The starting design is a nanobody modeled against FliT, a flagellar protein from Gammaproteobacteria.

Target sequence: MPSRQQHWEAIVALSRRMQSLAREGQWDEVTALELQRRNDMEAFFSRQVTADEAEFIAEGIREVMDLDRETMVRCAAAREETGKQAGVVHQGRRMEAAYNGNR

Starting design: QVQLVESGGGLVQAGASLRLSCAASGSTSDYVLQIFGWYRQAPGKQRELVAAINVVFNIKNYADSVKGRFTISRDRAKNMVYLQMNSLKPEDTAVYYCNFRAWDRGKSEESWGQGTQVTVSS

Folding the sequences together gives this model.
């Protein structure tokens, strides 16, 4: 069974993989990974966050926010060039709004 | 430092509903991990988590004993956190506390409200 920290780091790794796929223009795969990550985050946060894990969770959140910002920029650029609308654009706007409105 | 004030407690019959409110004031902008929670403490028992909401991802979690009956929610504009309690049972009788915990880069904050009594008669 993966530890709590291993579970969290697997979630963060999905964001790194999403960025890699976005750099390659693999938008269908980016969308699939975003859905998987959301499901994994809901499962992860279904348990109470304790003080001894809070630091590694917070560090991972900062990384996810940074990675998602790049993925959103690349998705927007691809959408403008092709006229296609990637699912990641809608999901990224929801996540960015949540980040920005967290005050 | 965040300050928390609970309201909405009272005496109700089993099967009834109540909505608890928690008004939050103060600054939280420096923290990337922020969690509001509702805890409860019955006489002679330890304080236990009832529900929590991760503010950044809007992800909610619940104690098994309240799943399907209680709902936590947040109104960001009003800086309010709510606990909707449906199908109340006598074992839900407790003082309910609002909690805020936040963490970032080697700093942390925790705040508690004063509590609001919920009594469910059989």
């Amino acid at each position: 069974m993966p530890s709590r920290q291993q579970h969290w780091e697997a979630i963060v790794a999905l964001s790194r993989r999403m960025q890699s796929l976005a750099r390659e223009g693999q938008w269908d795969e980016v969308t699939a990974l975003e859905l998987q990550r959301r499901n994994d985050m809901e499962a992860f946060f279904s348990r109470q966050v304790t003080a001894d894990e809070a630091e590694f969770i917070a560090e991972g959140i900062r990384e996810v926010m940074d990675l998602d910002r790049e993925t959103m920029v690349r998705c927007a650029a691809a959408r403008e060039e092709t006229g296609k609308q990637a699912g990641v654009v809608h999901q990224g706007r929801r996540m960015e709004a949540a980040y920005n409105g967290n005050r | 430092q965040v300050q928390l004030v609970e309201s909405g407690g009272g005496l109700v019959q089993a099967g009834a509903s109540l909505r608890l409110s928690c008004a939050a004031s103060g600054s939280t902008s420096d923290y990337v991990l922020q969690i509001f929670g509702w805890y409860r403490q019955a006489p002679g028992k330890q304080r236990e988590l009832v529900a929590a909401i991760n503010v950044v991802f809007n992800i909610k979690n619940y104690a098994d004993s309240v799943k399907g009956r209680f709902t936590i929610s947040r109104d960001r504009a009003k800086n309010m956190v709510y606990l909707q309690m449906n199908s109340l049972k006598p074992e839900d009788t407790a003082v309910y506390y609002c909690n805020f915990r936040a963490w970032d880069r080697g700093k942390s904050e925790e705040s508690w409200g004063q509590g609001t009594q919920v009594t469910v008669s059989s």

Residues are numbered sequentially along each chain, not by an antibody scheme. The binder's CDR1 lies against the target helix bearing A54, A58 and I61, while CDR2 covers target M41 and F45 and reaches the C-terminal region. CDR3 meets target V49, A54 and R62, and the framework touches target Q48.

All complexes here are modeled, and every binding outcome is a prediction drawn from them. Each step mutates the parent sequence, the best design so far, which changes only where stated.

## Step 1: V32I

V32, in CDR1, rests against target A58 and R62. With V32I, predicted binding is essentially unchanged. Isoleucine keeps both contacts and adds target I61 and Y99, but the wider reach brings no evident benefit.

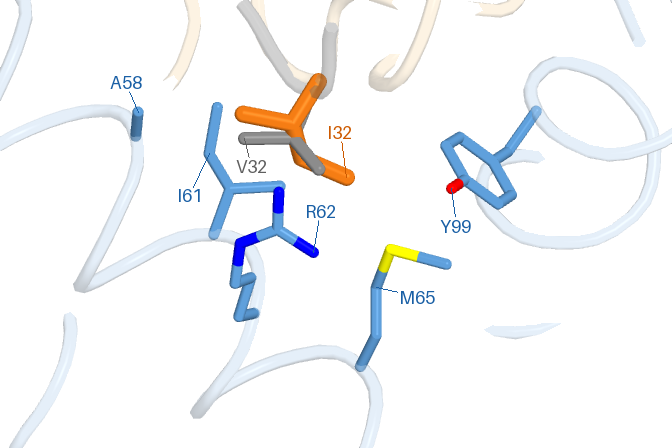
V32I near target A58, I61, R62 and Y99, with the old side chain gray, the new one orange and target residues blue. Dashes in these pictures mark polar contacts in a single prediction; a bond that most other predictions lack is treated as absent in the text.

## Step 2: D104N

D104N removes the charge from a CDR3 aspartate that forms a salt bridge with target R62. The variant is expected to be a far weaker binder. It has no reliable modeled pose, so the loss cannot be assigned to the salt bridge itself.

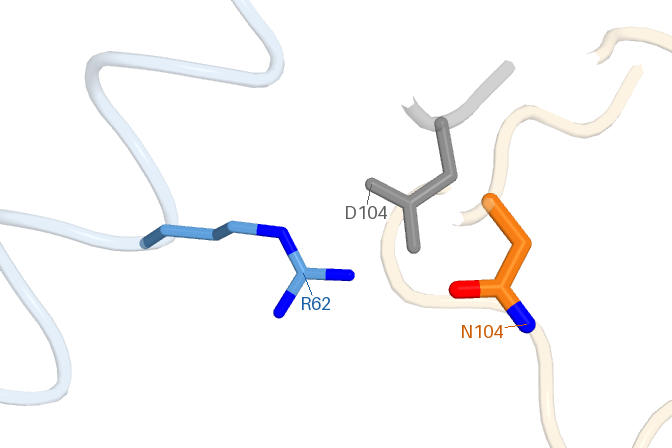
D104N laid onto the parent's pose, beside target R62.

## Step 3: Q34K

Q34, in CDR1, only grazes target N102. Q34K is superior by the score and becomes the parent sequence. Lysine lies against N102 and hydrogen-bonds to its backbone, while binder V32 gains contact with target I61. A long side chain ending in a charged donor probably suits this backbone site.

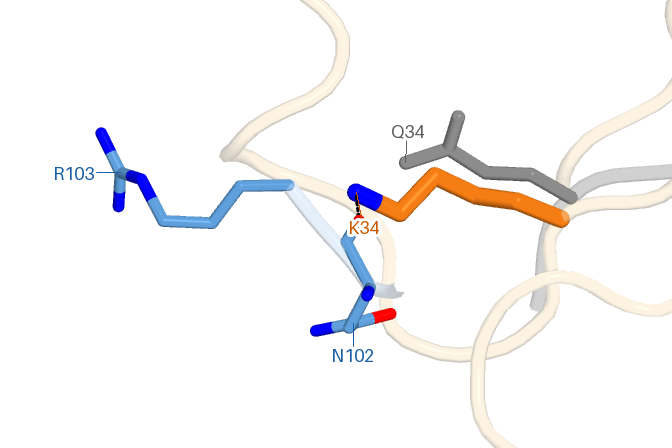
Q34K with target N102 and R103.

## Step 4: V32I

V32I is applied to the new parent, where valine touches target A58 and I61. The two designs are about level by the score. Isoleucine adds target M65, suggesting that the site has room for another carbon but little use for it.

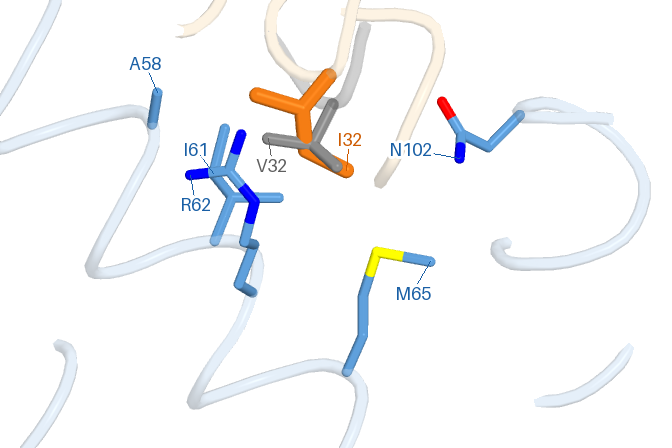
V32I with target A58, I61 and M65.

## Step 5: G106P

G106P places proline in CDR3, where glycine lightly brushes target E55. Predicted binding is much weaker, and no dependable pose emerges. The loop may need glycine's small size or its freedom of backbone conformation.

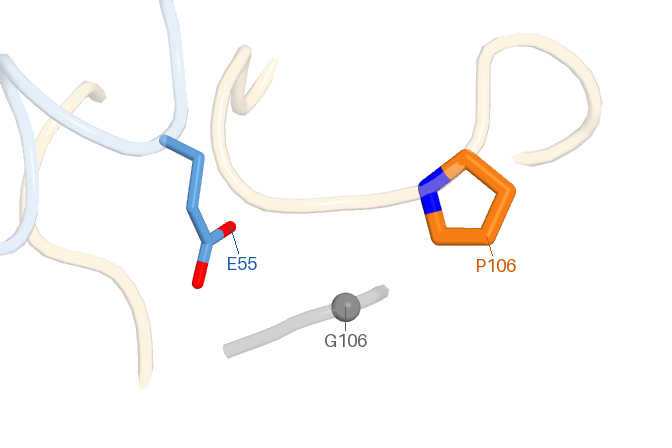
G106P superimposed on the parent's pose, near target E55.

## Step 6: L33I

L33 of CDR1 nestles against target A54, I57 and I61. Its isomeric replacement, L33I, is inferior by the score. Isoleucine keeps A54 and I57 but trades I61 for A58. Branching closer to the backbone seems to fit this hydrophobic patch less well.

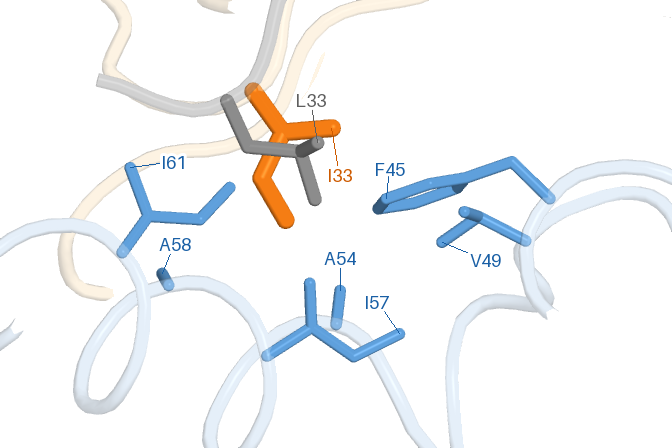
L33I among target A54, I57, A58 and I61.

## Step 7: K34S

K34S shortens the binder side chain that hydrogen-bonds to the backbone of target N102. A far weaker binder is expected, and the model gives no trustworthy placement. Serine can donate a hydrogen bond, but it probably lacks the reach, and it carries no charge.

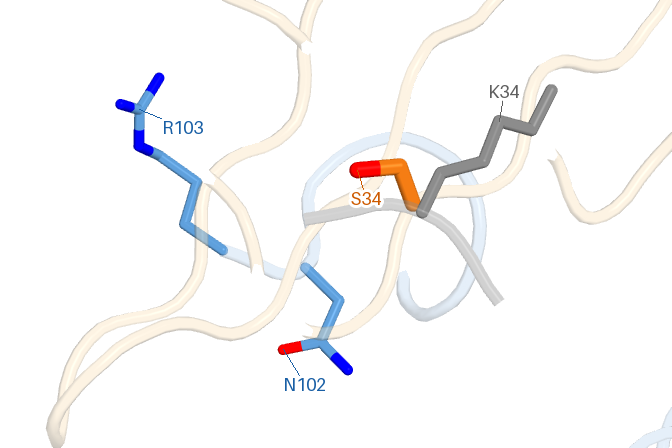
K34S with target N102 and R103.

## Step 8: R101T

In the parent, R101 of CDR3 hydrogen-bonds to the backbone of target V49. R101T is greatly inferior by the score. Its pose is too uncertain to interpret, though threonine presumably cannot stand in for arginine's long, flexible donor.

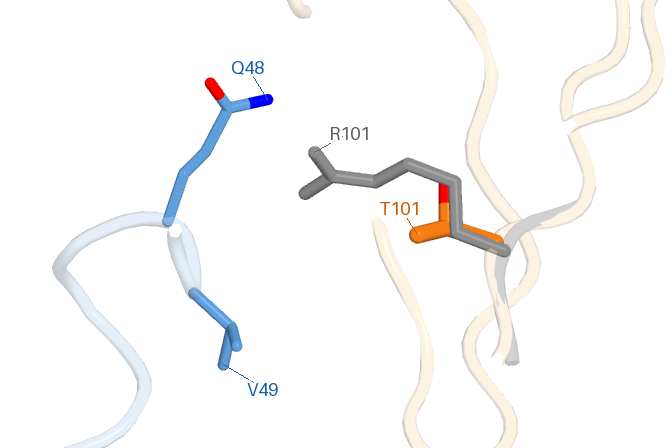
R101T laid onto the parent's pose, near target Q48 and V49.

## Step 9: G106T

G106T puts a branched, polar side chain on the CDR3 glycine that skims target E55. Predicted binding is far weaker, with no convincing pose. Threonine is less restrictive than proline, so added bulk or the loss of glycine's flexibility may be enough to upset the loop.

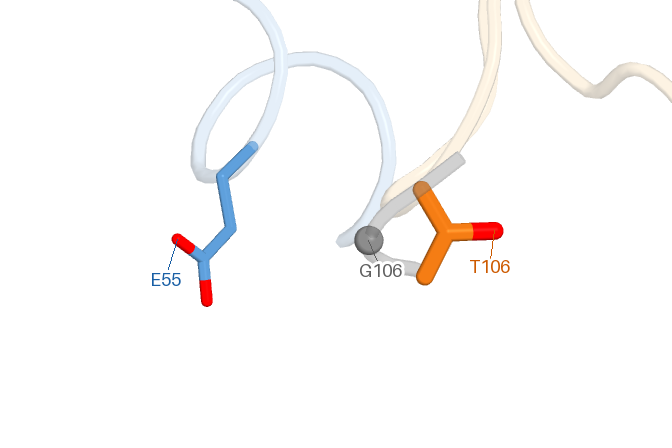
G106T beside target E55.

## Step 10: K34H

K34H exchanges the lysine bonded to the backbone of target N102 for histidine. This variant is expected to be a weaker binder. Histidine makes no lasting contact with the target, probably because its ring is shorter, stiffer and mostly uncharged.

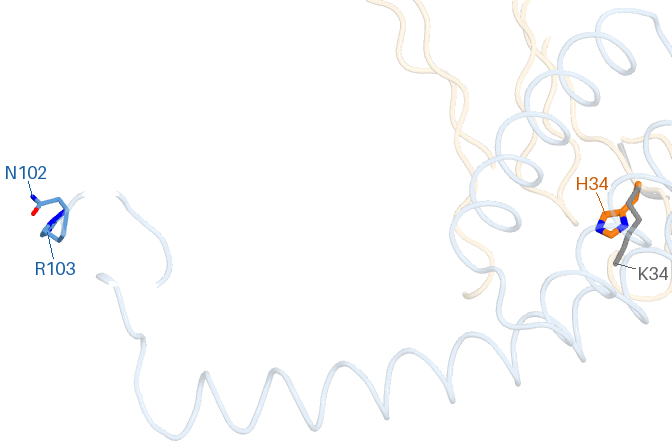
K34H with target N102 and R103.

## Step 11: G106S

G106S adds a small polar side chain where the binder's glycine just meets target E55. It is inferior by the score. Serine has no persistent target contact, although binder R105 gains a salt bridge with target E59. Serine costs less than proline or threonine, consistent with a cramped or conformationally demanding position.

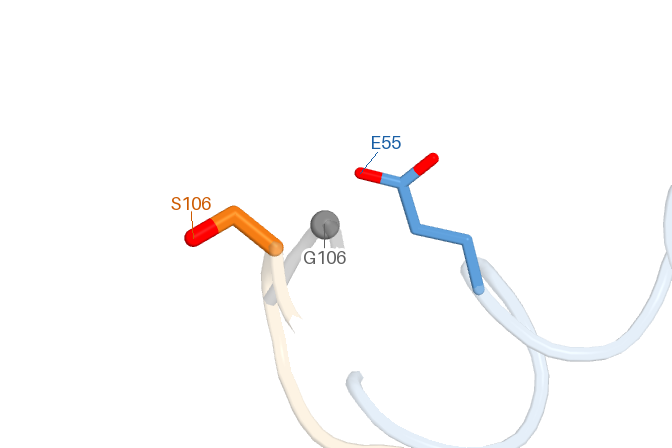
G106S beside target E55.

## Step 12: I35N

I35, in CDR1, leans on target V49. With I35N, predicted binding is weaker. Asparagine hardly reaches the valine, and its polar amide is probably a poor partner for that nonpolar side chain.

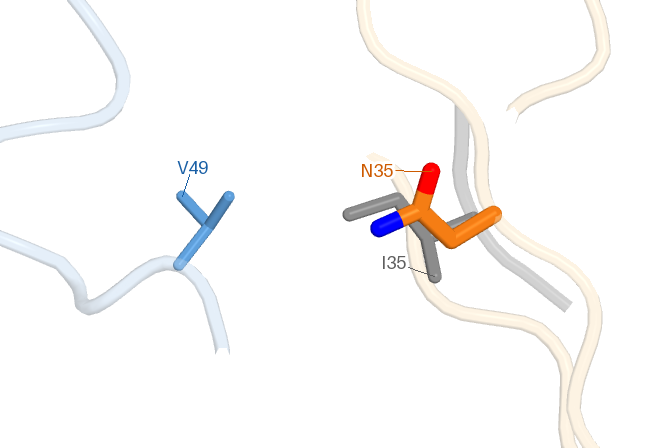
I35N beside target V49.

## Step 13: N54V

N54, in CDR2, makes only glancing contact with target F45. N54V is expected to be a much stronger binder and is carried forward with Q34K. Valine sits against F45, likely a better match for the aromatic ring than an amide. Binder V56 gains a backbone hydrogen bond to target N102 and binder F57 reaches target W8, while binder N61 leaves target S46. Some of the benefit may therefore come from a reseated loop.

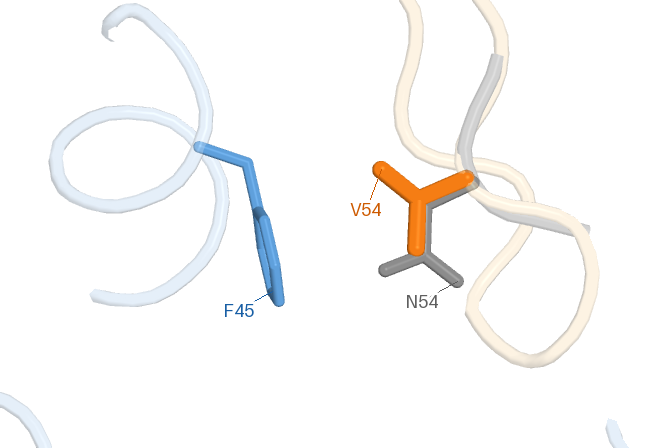
N54V beside target F45.

## Step 14: K34F

K34F puts an aromatic ring in place of the binder's hydrogen-bond donor to target N102. The result is inferior by the score. Phenylalanine finds no stable partner, binder V56 loses its hold on N102, and framework R74 loses its hydrogen bond to the backbone of target G101. Lysine may help position this whole stretch of the target.

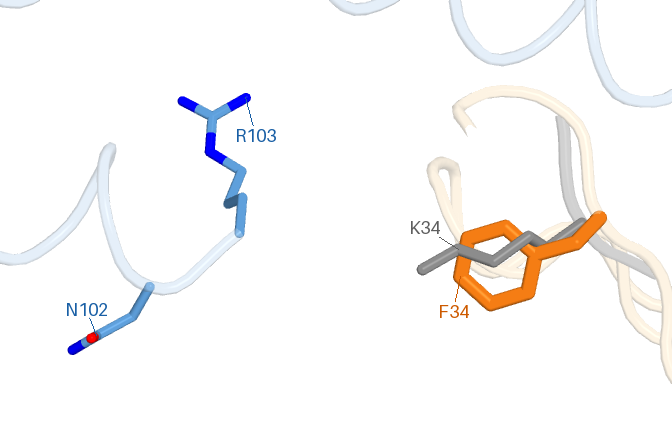
K34F with target N102 and R103.

## Step 15: K107R

K107R alters a CDR3 residue that has no regular contact with the target. Predicted binding stays about the same. Arginine is equally unengaged, as might be expected of a conservative swap off the interface. Binder N61 regains target S46 without evident benefit.

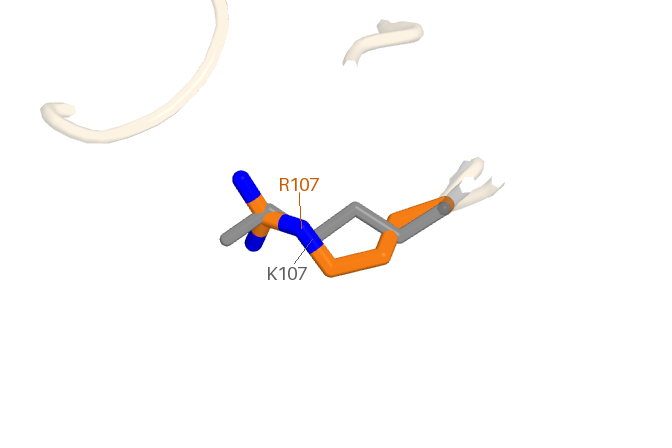
K107R, with no target residue close enough to be drawn.

## Step 16: R101Y

R101Y substitutes tyrosine for the binder arginine bonded to the backbone of target V49. A weaker binder is expected. Tyrosine loses that bond and only brushes target A51 and A54. Binder K34 and V56 also lose their hydrogen bonds to target N102, and a few new contacts elsewhere do not compensate. Arginine probably helps set how the whole binder sits.

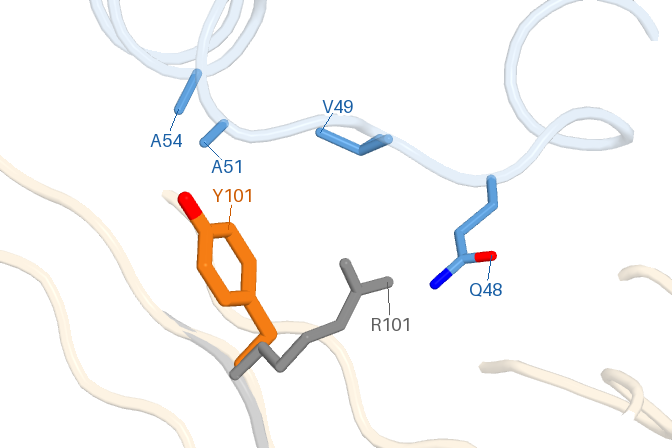
R101Y with target V49, A51 and A54.

## Step 17: D104A

D104A trims the binder aspartate paired with target R62 to a methyl group. The score shows no clear difference. Alanine makes no sustained target contact, and binder V32 and R105 both part from R62. Losing the salt bridge may be offset by relief of the repulsion between R105 and R62. The bridge is thus dispensable in this parent, and the contacts do not explain why D104N fared so poorly in the starting design.

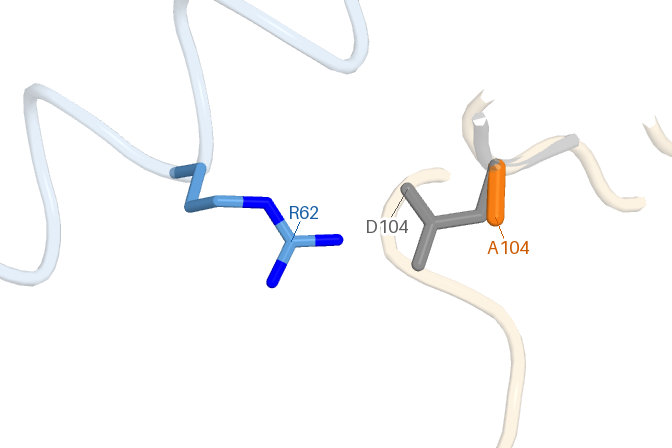
D104A beside target R62.

## Step 18: I59K

I59, in CDR2, lies over target M41 and E42. I59K is expected to bind about as well as the parent. Lysine forms a salt bridge with E42 and touches target F45, but leaves M41. Among other shifts, binder V32 gains a backbone hydrogen bond to target N102, while framework R76 loses its bond to target N100. The gains and losses appear to cancel.

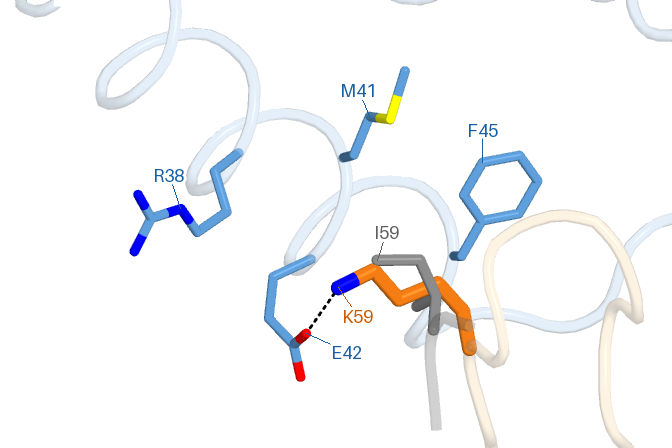
I59K with target M41, E42 and F45.

## The resulting design

The best design is Q34K+N54V. Its predicted binding is far stronger than that of the starting design, and its interface is modeled with confidence.

Final sequence: QVQLVESGGGLVQAGASLRLSCAASGSTSDYVLKIFGWYRQAPGKQRELVAAIVVVFNIKNYADSVKGRFTISRDRAKNMVYLQMNSLKPEDTAVYYCNFRAWDRGKSEESWGQGTQVTVSS

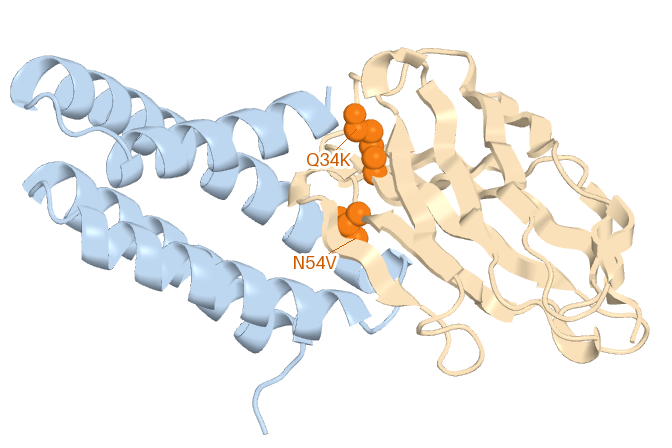
The final complex, with the target pale blue, the binder pale orange and the side chains of Q34K+N54V as orange spheres.

The predictions favor a hydrophobic center with well-fitted side chains: binder V54 on target F45, binder L33 on target A54, I57 and I61, and binder I35 on target V49. Binder V56 and F57 extend this surface, though neither was varied. Polar amides at binder positions 35 and 54 are disfavored, as is isoleucine at 33.

Around that center, the predictions favor long, positively charged donors that reach the target's backbone: binder K34 for target N102, and binder R101 for target V49. Short or aromatic replacements are best avoided at both positions, and binder position 106 is best left as glycine.

There is more latitude at binder position 32 (valine or isoleucine), 59 (isoleucine or lysine) and 107 (lysine or arginine). Position 104 accepts alanine, although asparagine warrants caution. In these models, an extra contact or salt bridge is not enough by itself; the target favors close nonpolar fit and hydrogen bonds to its backbone.